Mutating a minibinder against the divalent-cation tolerance protein CutA

Target, CutA from Acanthopleuribacteraceae: MSRHQEFRWIYITCSDKAEARHIARTLLEERLVACANIFDAITSMYWWEGEIQEDQEAVVIAKSRADRFTDVKDRVRDLHSYSVPCVIALPIQEGNPDYLSWLVKETGAARD

Starting binder, 91 residues: SKIEKIKATLREAIFVMDGEEMNALEFFEKYGSPKSYGEDEEKAEEAQMMIQAAAMMAYMQMNPNFSQEEMQKVANEAAEEFMEELKEELS

The two are predicted to dock like this:
Amino acid sequence: MSRHQEFRWIYITCSDKAEARHIARTLLEERLVACANIFDAITSMYWWEGEIQEDQEAVVIAKSRADRFTDVKDRVRDLHSYSVPCVIALPIQEGNPDYLSWLVKETGAARD
Amino acid sequence: SKIEKIKATLREAIFVMDGEEMNALEFFEKYGSPKSYGEDEEKAEEAQMMIQAAAMMAYMQMNPNFSQEEMQKVANEAAEEFMEELKEELS
């Protein structure tokens, strides 16, 4: 479809710190993502039934090529022990061309 | 505005729950709308949390030197406005 390389910011919820670290490491080792940030104790605040709720969670935020997202999603599903994970992909709207070339290199060559 | 840019980014987001890839409208209709709350309250809470998280991610992408307080304030407002727009589209 697109001849331009498209990229995604990928947000993955995890049950705890150990799971987040395991998932992040595995995705990096398999070249499914170029980088990952792990947030062990993110406070989430949101509206629910007219009231603001507050929860703690572990999260992995990673970046990859758009055409890797289905593989990332499927691999994350395999790595979770107890539940289907919630995954979000956002388009990366802009980026330094050198940075985007680096993303392709880290996620494309080993898997193609 | 920042809020409008965040909402535009949310329209391009892919949300995955139960292995299913959905755009924001499909995701909200299935899990996040008031009509869906009675079927699985835990997933409905998680769905609204995911829309909030997506708004924060969109904000962080736009503002790499963000303050956490400003991020939460702007992202919360954007997510709330976005969900209200989706509710109107589904009504």

The site lay mostly on the target's strands. The binder's first strand paired with the target backbone at Val87 and Ala89, beside the helix carrying target Phe69, Thr70 and Lys73. The binder's fourth helix ran across target Trp9, Tyr11, Ile88 and Leu90 and reached Tyr46 and Trp48. Every structure and binding outcome here was computed, and nothing was measured. Each design was made from the best one so far, called the template.

1. Val16→Glu changed a first-strand residue that rested against target Phe69, Lys73 and Val87 and formed a backbone hydrogen bond with Val87. Where this mutation was made, predicted affinity slipped. No reliable bound pose emerged. Despite the nearby lysine, a carboxylate was probably costly to bury among these largely nonpolar surfaces.

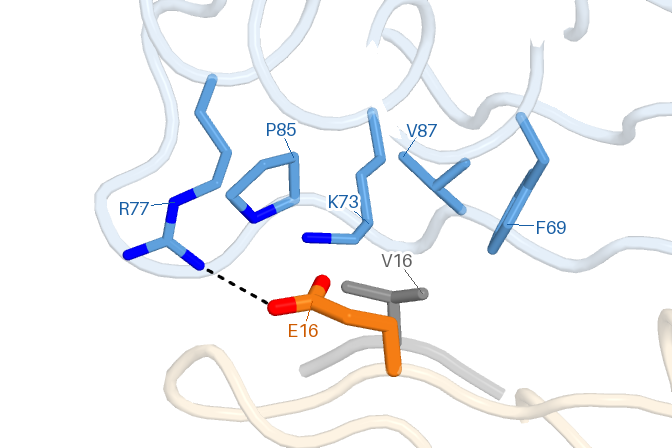
Binder Val16→Glu near target Phe69, Lys73 and Val87, with the old side chain gray, the new one orange and target residues blue. These views use one predicted model apiece and draw its polar contacts as dashes; the text counts only contacts that most of the models share.

2. Glu39→Lys reversed a charge in the third helix, where the glutamate had no lasting target contact. Next to the template, this variant was predicted to bind about equally well. The lysine found no partner either, which likely explained the indifference, and it was not kept.

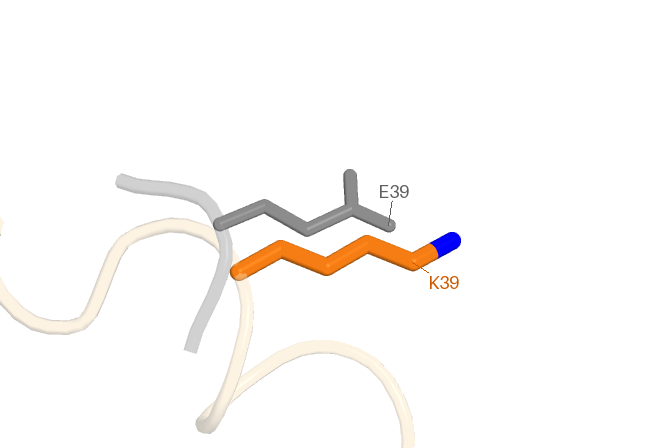
Binder Glu39→Lys, with no target residue near enough to be drawn.

3. Val16→Ala shortened that same strand residue, while Glu41→Lys and Gln48→His altered the fourth helix. Glu41 had grazed target Trp48, and Gln48 had no regular partner. Under these mutations, predicted binding was far better, and this became the template. Ala16 kept the valine's contacts, Lys41 and His48 both lay against target Trp48, and Lys41 formed a salt bridge with target Glu49. Hydrogen bonds also appeared from the binder's Gly19 backbone to target Lys73 and from binder Glu45 to target Tyr46. A closer strand fit and better coverage of the tryptophan may both have helped, but the credit could not be divided.

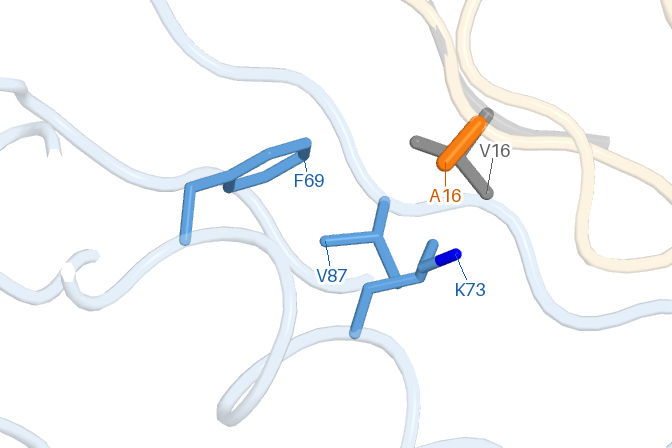
Binder Val16→Ala beside target Phe69, Lys73 and Val87.

4. Met50→Gln replaced a fourth-helix residue lying on target Cys86 and Ile88, and Gln68→Gly changed a fifth-helix residue with no persistent contact. When both were applied, modelled binding weakened sharply. Gln50 still reached the same residues, and Gly68 stayed out of contact. A polar amide may have suited that greasy patch poorly, or the glycine may have loosened its helix.

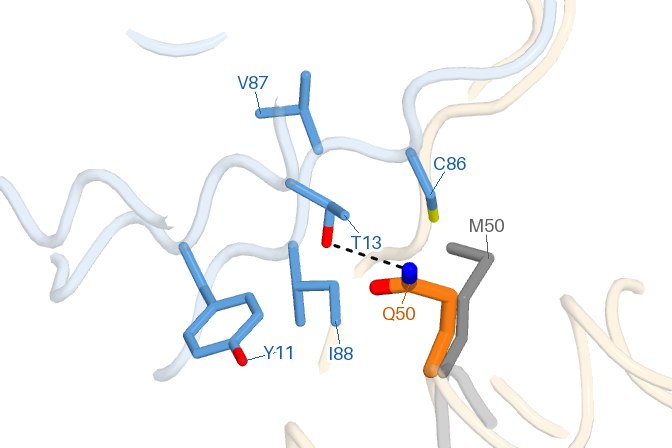
Binder Met50→Gln near target Cys86 and Ile88.

5. Glu21→Ser came with Met50→Ile. Glu21, in the second strand, had leaned on target Phe69, hydrogen-bonded to Thr70 and formed a salt bridge with Lys73, while Met50 covered target Cys86 and Ile88. With both applied, predicted binding went down steeply, and the binder had no dependable pose. Serine lacks the glutamate's reach and charge, and branched isoleucine is less adaptable than methionine, so either could have been responsible.

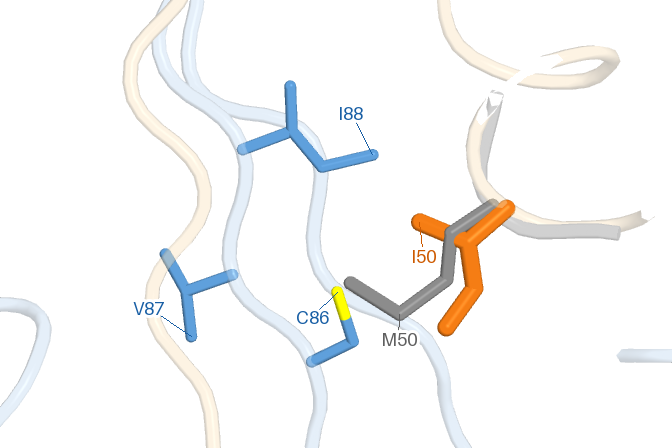
Binder Met50→Ile near target Cys86, Val87 and Ile88.

6. Lys43→Glu and Met57→Phe both fell in the fourth helix. Lys43 had brushed target Val84, and Met57 nestled among target Trp9, Tyr11 and Leu90. Against the target, this form was predicted to perform worse than the template. Glu43 made no lasting contact. Phe57 kept the methionine's neighbours and added target Ile61, but binder Gln61 lost its hydrogen bond to the backbone of target Pro91. The rigid ring may have nudged the helix aside, though its effect was not isolated.

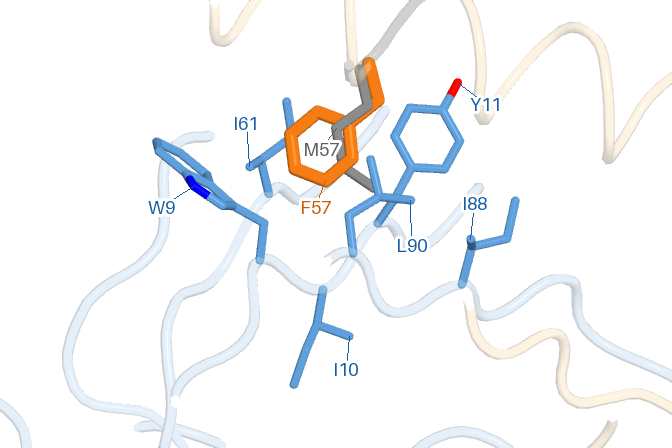
Binder Met57→Phe among target Trp9, Tyr11, Ile61 and Leu90.

7. Asp18→Ser, in a loop, was combined with Lys43→Val and Ala54→Phe in the fourth helix. Asp18 and Lys43 had only skimmed target Val84, and Ala54 lightly touched target Ile88 and Leu90. Where these mutations were made, computed affinity fell heavily, with no convincing pose. One plausible cause was that a phenyl ring could not fit where the helix passed close over the target's sheet.

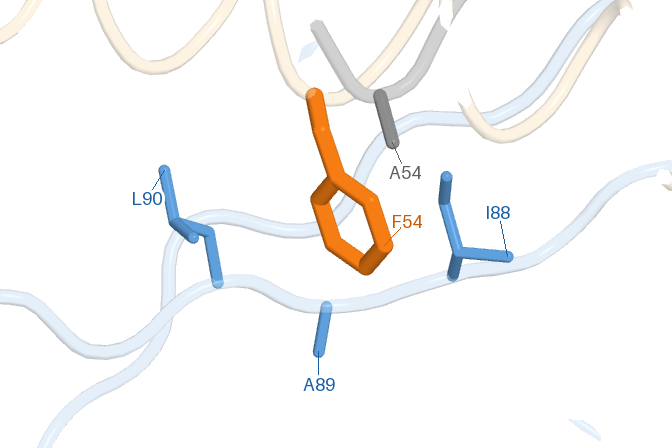
Binder Ala54→Phe beside target Ile88, Ala89 and Leu90.

8. Ala16→Ser, Glu21→Asn and Ala58→Ser were tried together. Ala16 and Glu21 had shared target Phe69 and Lys73, with Glu21 also bonding to Thr70, while fourth-helix Ala58 grazed target Leu90. Compared with the template, the variant was predicted to bind worse. Ser16 kept the backbone bond to target Val87 but left Phe69, Asn21 retained only Phe69, and Ser58 sat much as the alanine had. Losing the polar links to the target's helix probably outweighed some new packing by binder Glu46 and Met49.

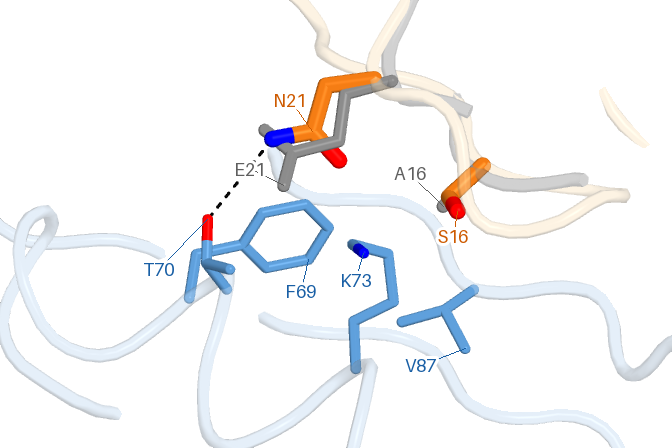
Binder Ala16→Ser and Glu21→Asn near target Phe69, Thr70, Lys73 and Val87.

9. Ala13→Met and Asp18→Val changed loop residues that had slight contact with the target, at Ala89 and Leu90 and at Val84 respectively. Gln52→Leu changed a fourth-helix residue that lay on target Met45 and Tyr46 and hydrogen-bonded to the Met45 backbone. Under this set, predicted binding was much worse, and no trustworthy pose was found. Leucine's side chain cannot make that hydrogen bond, although the loop mutations may also have contributed.

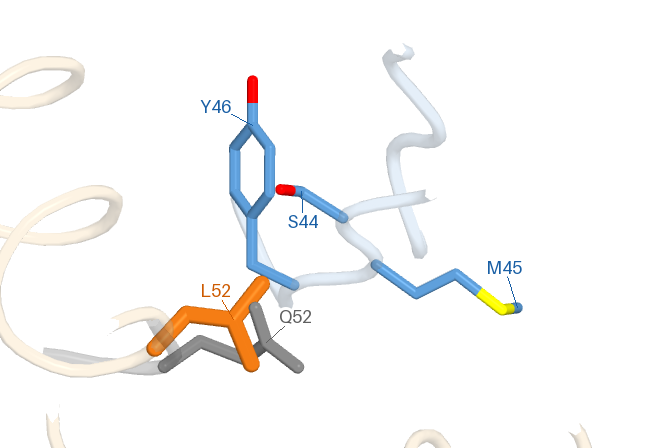
Binder Gln52→Leu near target Ser44, Met45 and Tyr46, with the variant laid onto the earlier design's pose.

10. His48→Lys replaced the imidazole resting on target Trp48. When it was applied, the modelled interaction weakened. Lys48 had no stable contact, binder Ala44 came off target Trp48, and binder Glu80 came off target Trp47. As a lone mutation, it suggested that a flat ring held this aromatic corner together better than a flexible cation.

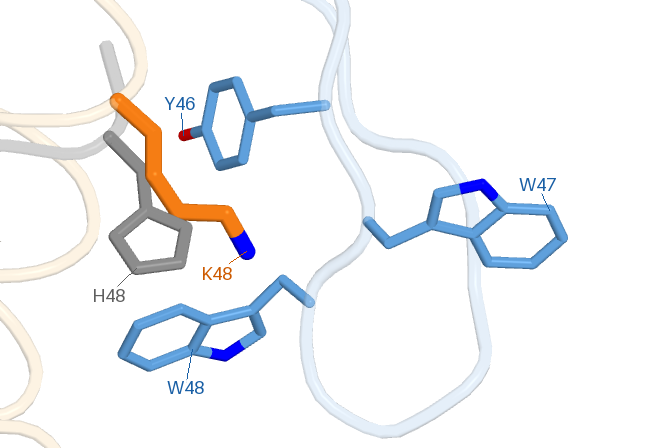
Binder His48→Lys near target Tyr46, Trp47 and Trp48.

11. Ala16→Ile enlarged the residue facing target Phe69, Lys73 and Val87, and Gly19→Asp changed the loop residue whose backbone bonded to Lys73. With these in the binder, predicted binding went down. Ile16 kept the alanine's contacts, and Asp19 traded the backbone bond for a salt bridge with target Arg77. However, binder Glu21 lost its packing on target Phe69 and Lys73 and its hydrogen bond to Thr70. Added bulk at either position may have pushed the strands away from the target's helix.

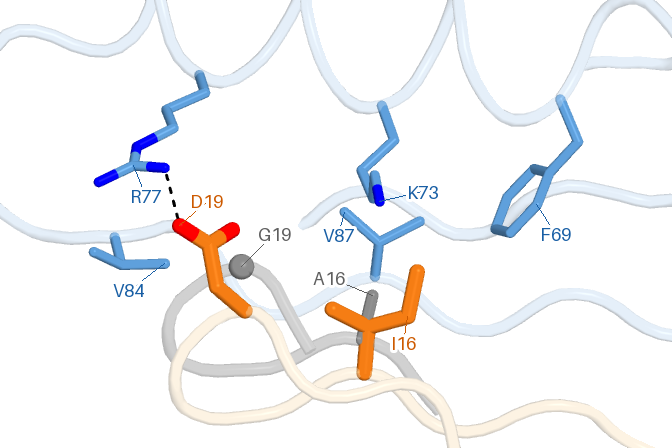
Binder Ala16→Ile and Gly19→Asp near target Phe69, Lys73, Arg77 and Val87.

12. Glu21→Gly removed the side chain that engaged target Phe69, Thr70 and Lys73. Glu45→Asp shortened a fourth-helix residue that hydrogen-bonded to target Tyr46 and lay against Tyr46 and Trp48. This form was predicted to perform far worse than the template, and it could not be placed reliably. The pair plausibly undermined polar anchors in separate parts of the site at once.

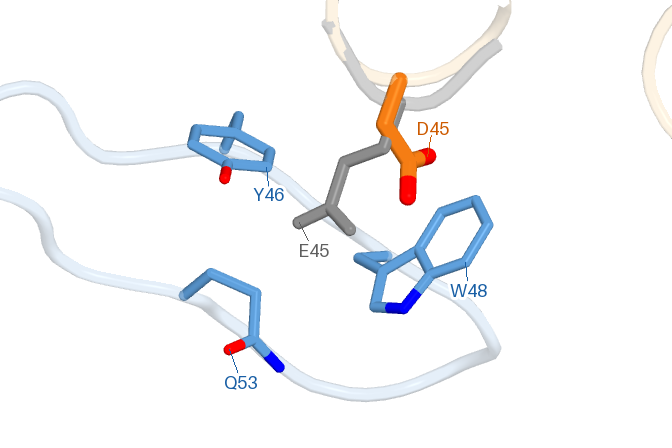
Binder Glu45→Asp near target Tyr46, Trp48 and Gln53.

13. Ala16→Glu and Glu21→Tyr changed the residues facing target Phe69 and Lys73, and Ala53→Pro changed a fourth-helix residue sitting on target Tyr11. Where all three were made, predicted affinity plunged and no credible pose remained. Each was suspect: glutamate at 16 had already fared poorly alone, tyrosine cannot form the salt bridge, and proline tends to break helices.

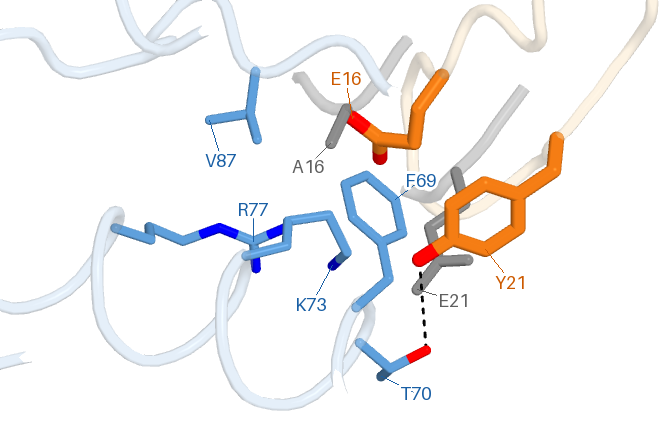
Binder Ala16→Glu and Glu21→Tyr near target Phe69, Thr70 and Lys73.

14. Gln52→Lys replaced the amide that bonded to the backbone of target Met45 and touched Tyr46. Next to the template, the variant was predicted to bind worse. Lys52 held no steady contact, binder Glu45 lost its hydrogen bond to target Tyr46, and binder Tyr37 and Ala44 left target Trp48. A long, charged side chain seemed a poor substitute for the amide, with effects that spread to its neighbours.

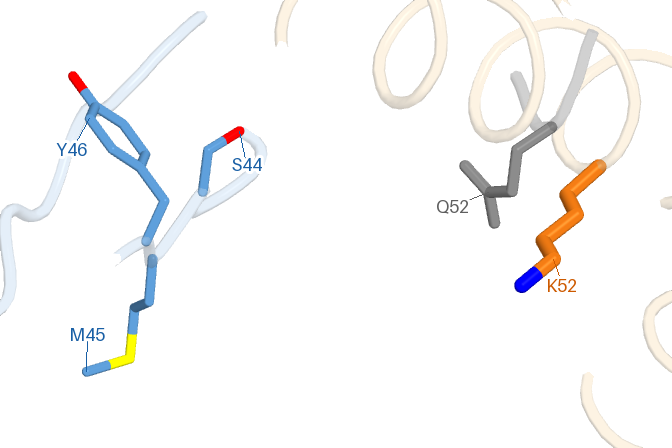
Binder Gln52→Lys near target Ser44, Met45 and Tyr46.

15. Gln52→Asn shortened the same residue, which lay on target Met45 and Tyr46, by one methylene. Under this mutation, predicted binding was better, and it was carried into the template. Asn52 kept the hydrogen bond to the Met45 backbone and the contact with Tyr46, though it no longer packed against Met45. The contacts alone did not explain the gain, but a shorter amide may make the same bond with less loss of flexibility.

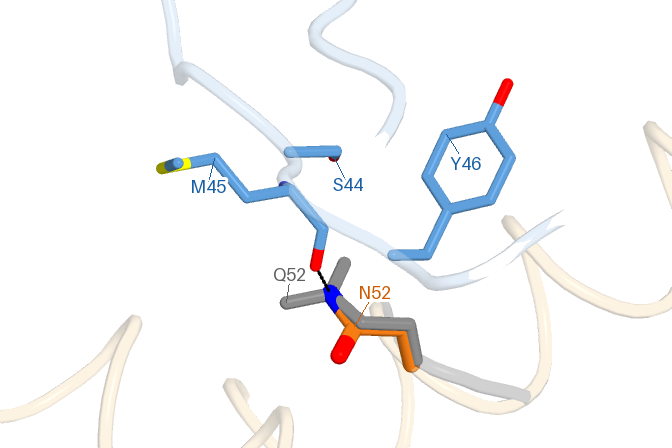
Binder Gln52→Asn near target Ser44, Met45 and Tyr46.

16. Asn52→Arg put a long, charged side chain in place of the amide bonded to target Met45. When it was applied, computed binding weakened greatly. Arg52 still touched target Tyr46 but lost the bond to Met45. Binder Glu45 came away from Tyr46 and binder Ala44 from target Trp48, while binder Gln61 gained a bond to the backbone of target Gln93. As with lysine, the likely problem was a poor fit in a spot suited to a compact amide.

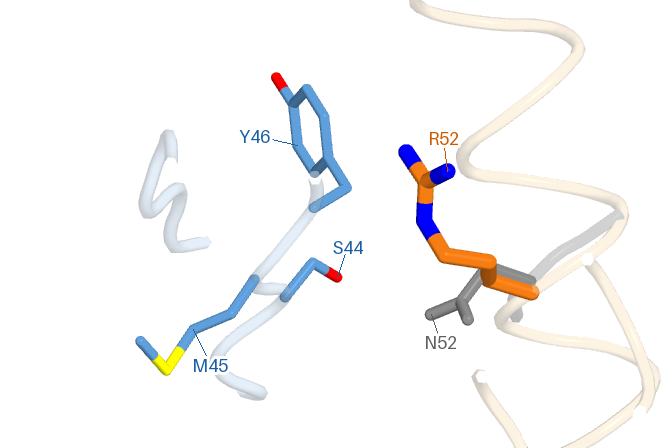
Binder Asn52→Arg near target Ser44, Met45 and Tyr46.

17. Glu45→Gln removed the charge from the residue that lay on target Tyr46 and Trp48 and hydrogen-bonded to Tyr46. With this change, predicted binding stayed about flat, and the template kept its glutamate. Gln45 preserved those contacts and added a hydrogen bond to Trp48, while binder Met50 lost touch with target Thr13. Reach and hydrogen bonding appeared to matter more here than charge.

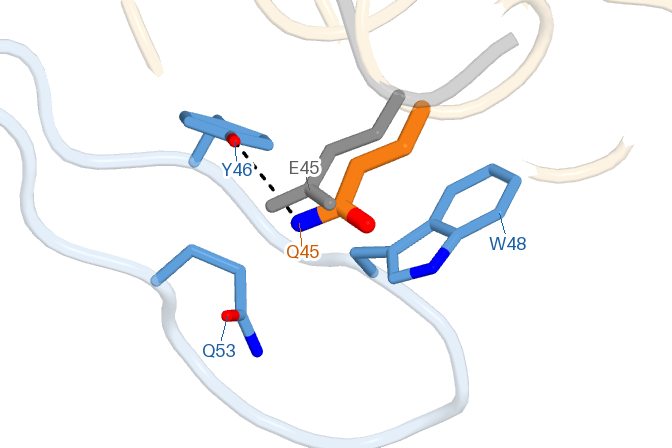
Binder Glu45→Gln near target Tyr46, Trp48 and Gln53.

18. Glu21→Met replaced the partner of target Thr70 and Lys73, and Phe27→Met replaced a second-helix ring that lay on target Cys86. Against the target, this form was predicted to do much worse than the template, with no well-defined pose. Methionine has glutamate's reach but cannot reproduce its polar bonds, and losing the ring may also have disturbed the binder's own packing.

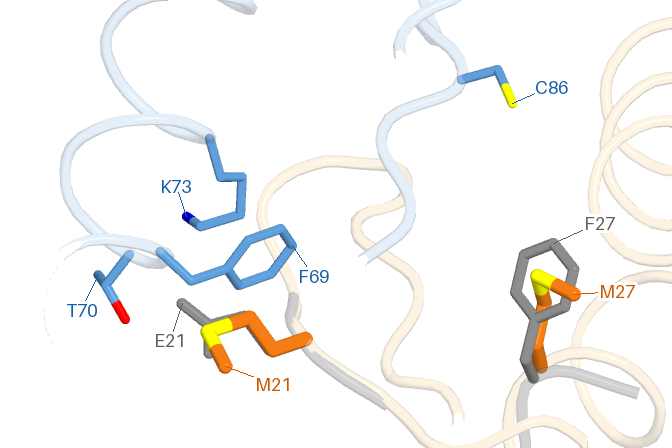
Binder Glu21→Met and Phe27→Met near target Phe69, Thr70, Lys73 and Cys86.

19. Met49→Lys changed a fourth-helix residue resting on target Tyr46, and Gln68→Glu changed a fifth-helix residue that just brushed target Ala41 and Thr43. Where these mutations were made, predicted affinity climbed, and both were kept. Lys49 stayed on Tyr46, reached target Ser44 and formed salt bridges with target Asp55 and Glu57, whereas Glu68 only grazed Thr43. The lysine was the likelier contributor, since its carbon chain could pack like methionine while its tip met the acids, but it was not tested alone.

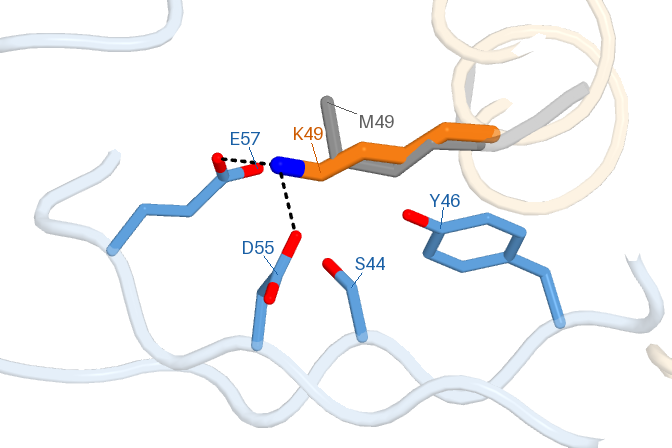
Binder Met49→Lys among target Ser44, Tyr46, Asp55 and Glu57.

That design was the best overall and was predicted to bind far better than the start, with a confidently modelled interface. It carried Val16→Ala, Glu41→Lys, Gln48→His, Met49→Lys, Gln52→Asn and Gln68→Glu.

Final binder: SKIEKIKATLREAIFAMDGEEMNALEFFEKYGSPKSYGEDKEKAEEAHKMINAAAMMAYMQMNPNFSEEEMQKVANEAAEEFMEELKEELS

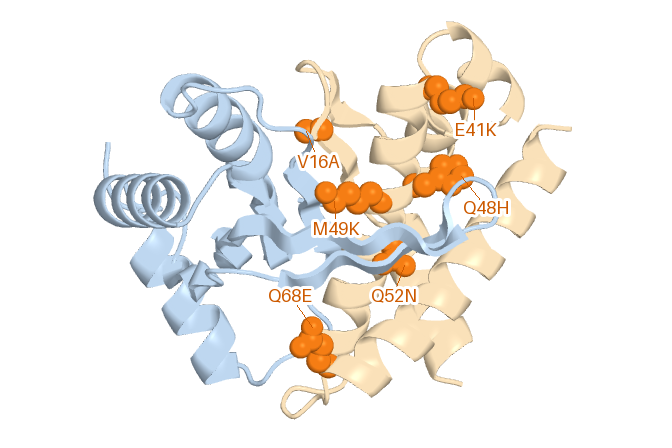
The whole final complex, with the target pale blue, the binder pale orange and the side chains that differ from the start as orange spheres.

For this target, the predictions favored backbone pairing of binder positions 14 and 16 with target Ala89 and Val87, with a small nonpolar side chain at 16. They also favored Gly19 and Glu21 facing the target's helix at Thr70 and Lys73. Every design that replaced Glu21 fared worse, although each carried other mutations too.

Over the target's sheet, the preferred designs kept flexible methionines at binder positions 50 and 57 and alanines at 53 and 54, with Gln61 bonding to the target backbone at Pro91 and Gln93. Around target Met45, Tyr46 and Trp48, the predictions favored a histidine ring at binder position 48, glutamate or glutamine at 45, and a short amide at 52. Lysines at binder positions 41 and 49 complemented the target's acids, Glu49 for the former and Asp55 and Glu57 for the latter.

The clearest things to avoid, from single mutations, were glutamate at binder position 16, lysine at 48, and lysine or arginine at 52. With less certainty, the predictions also disfavored added bulk at 16, 19, 54 or 57 and proline within the fourth helix.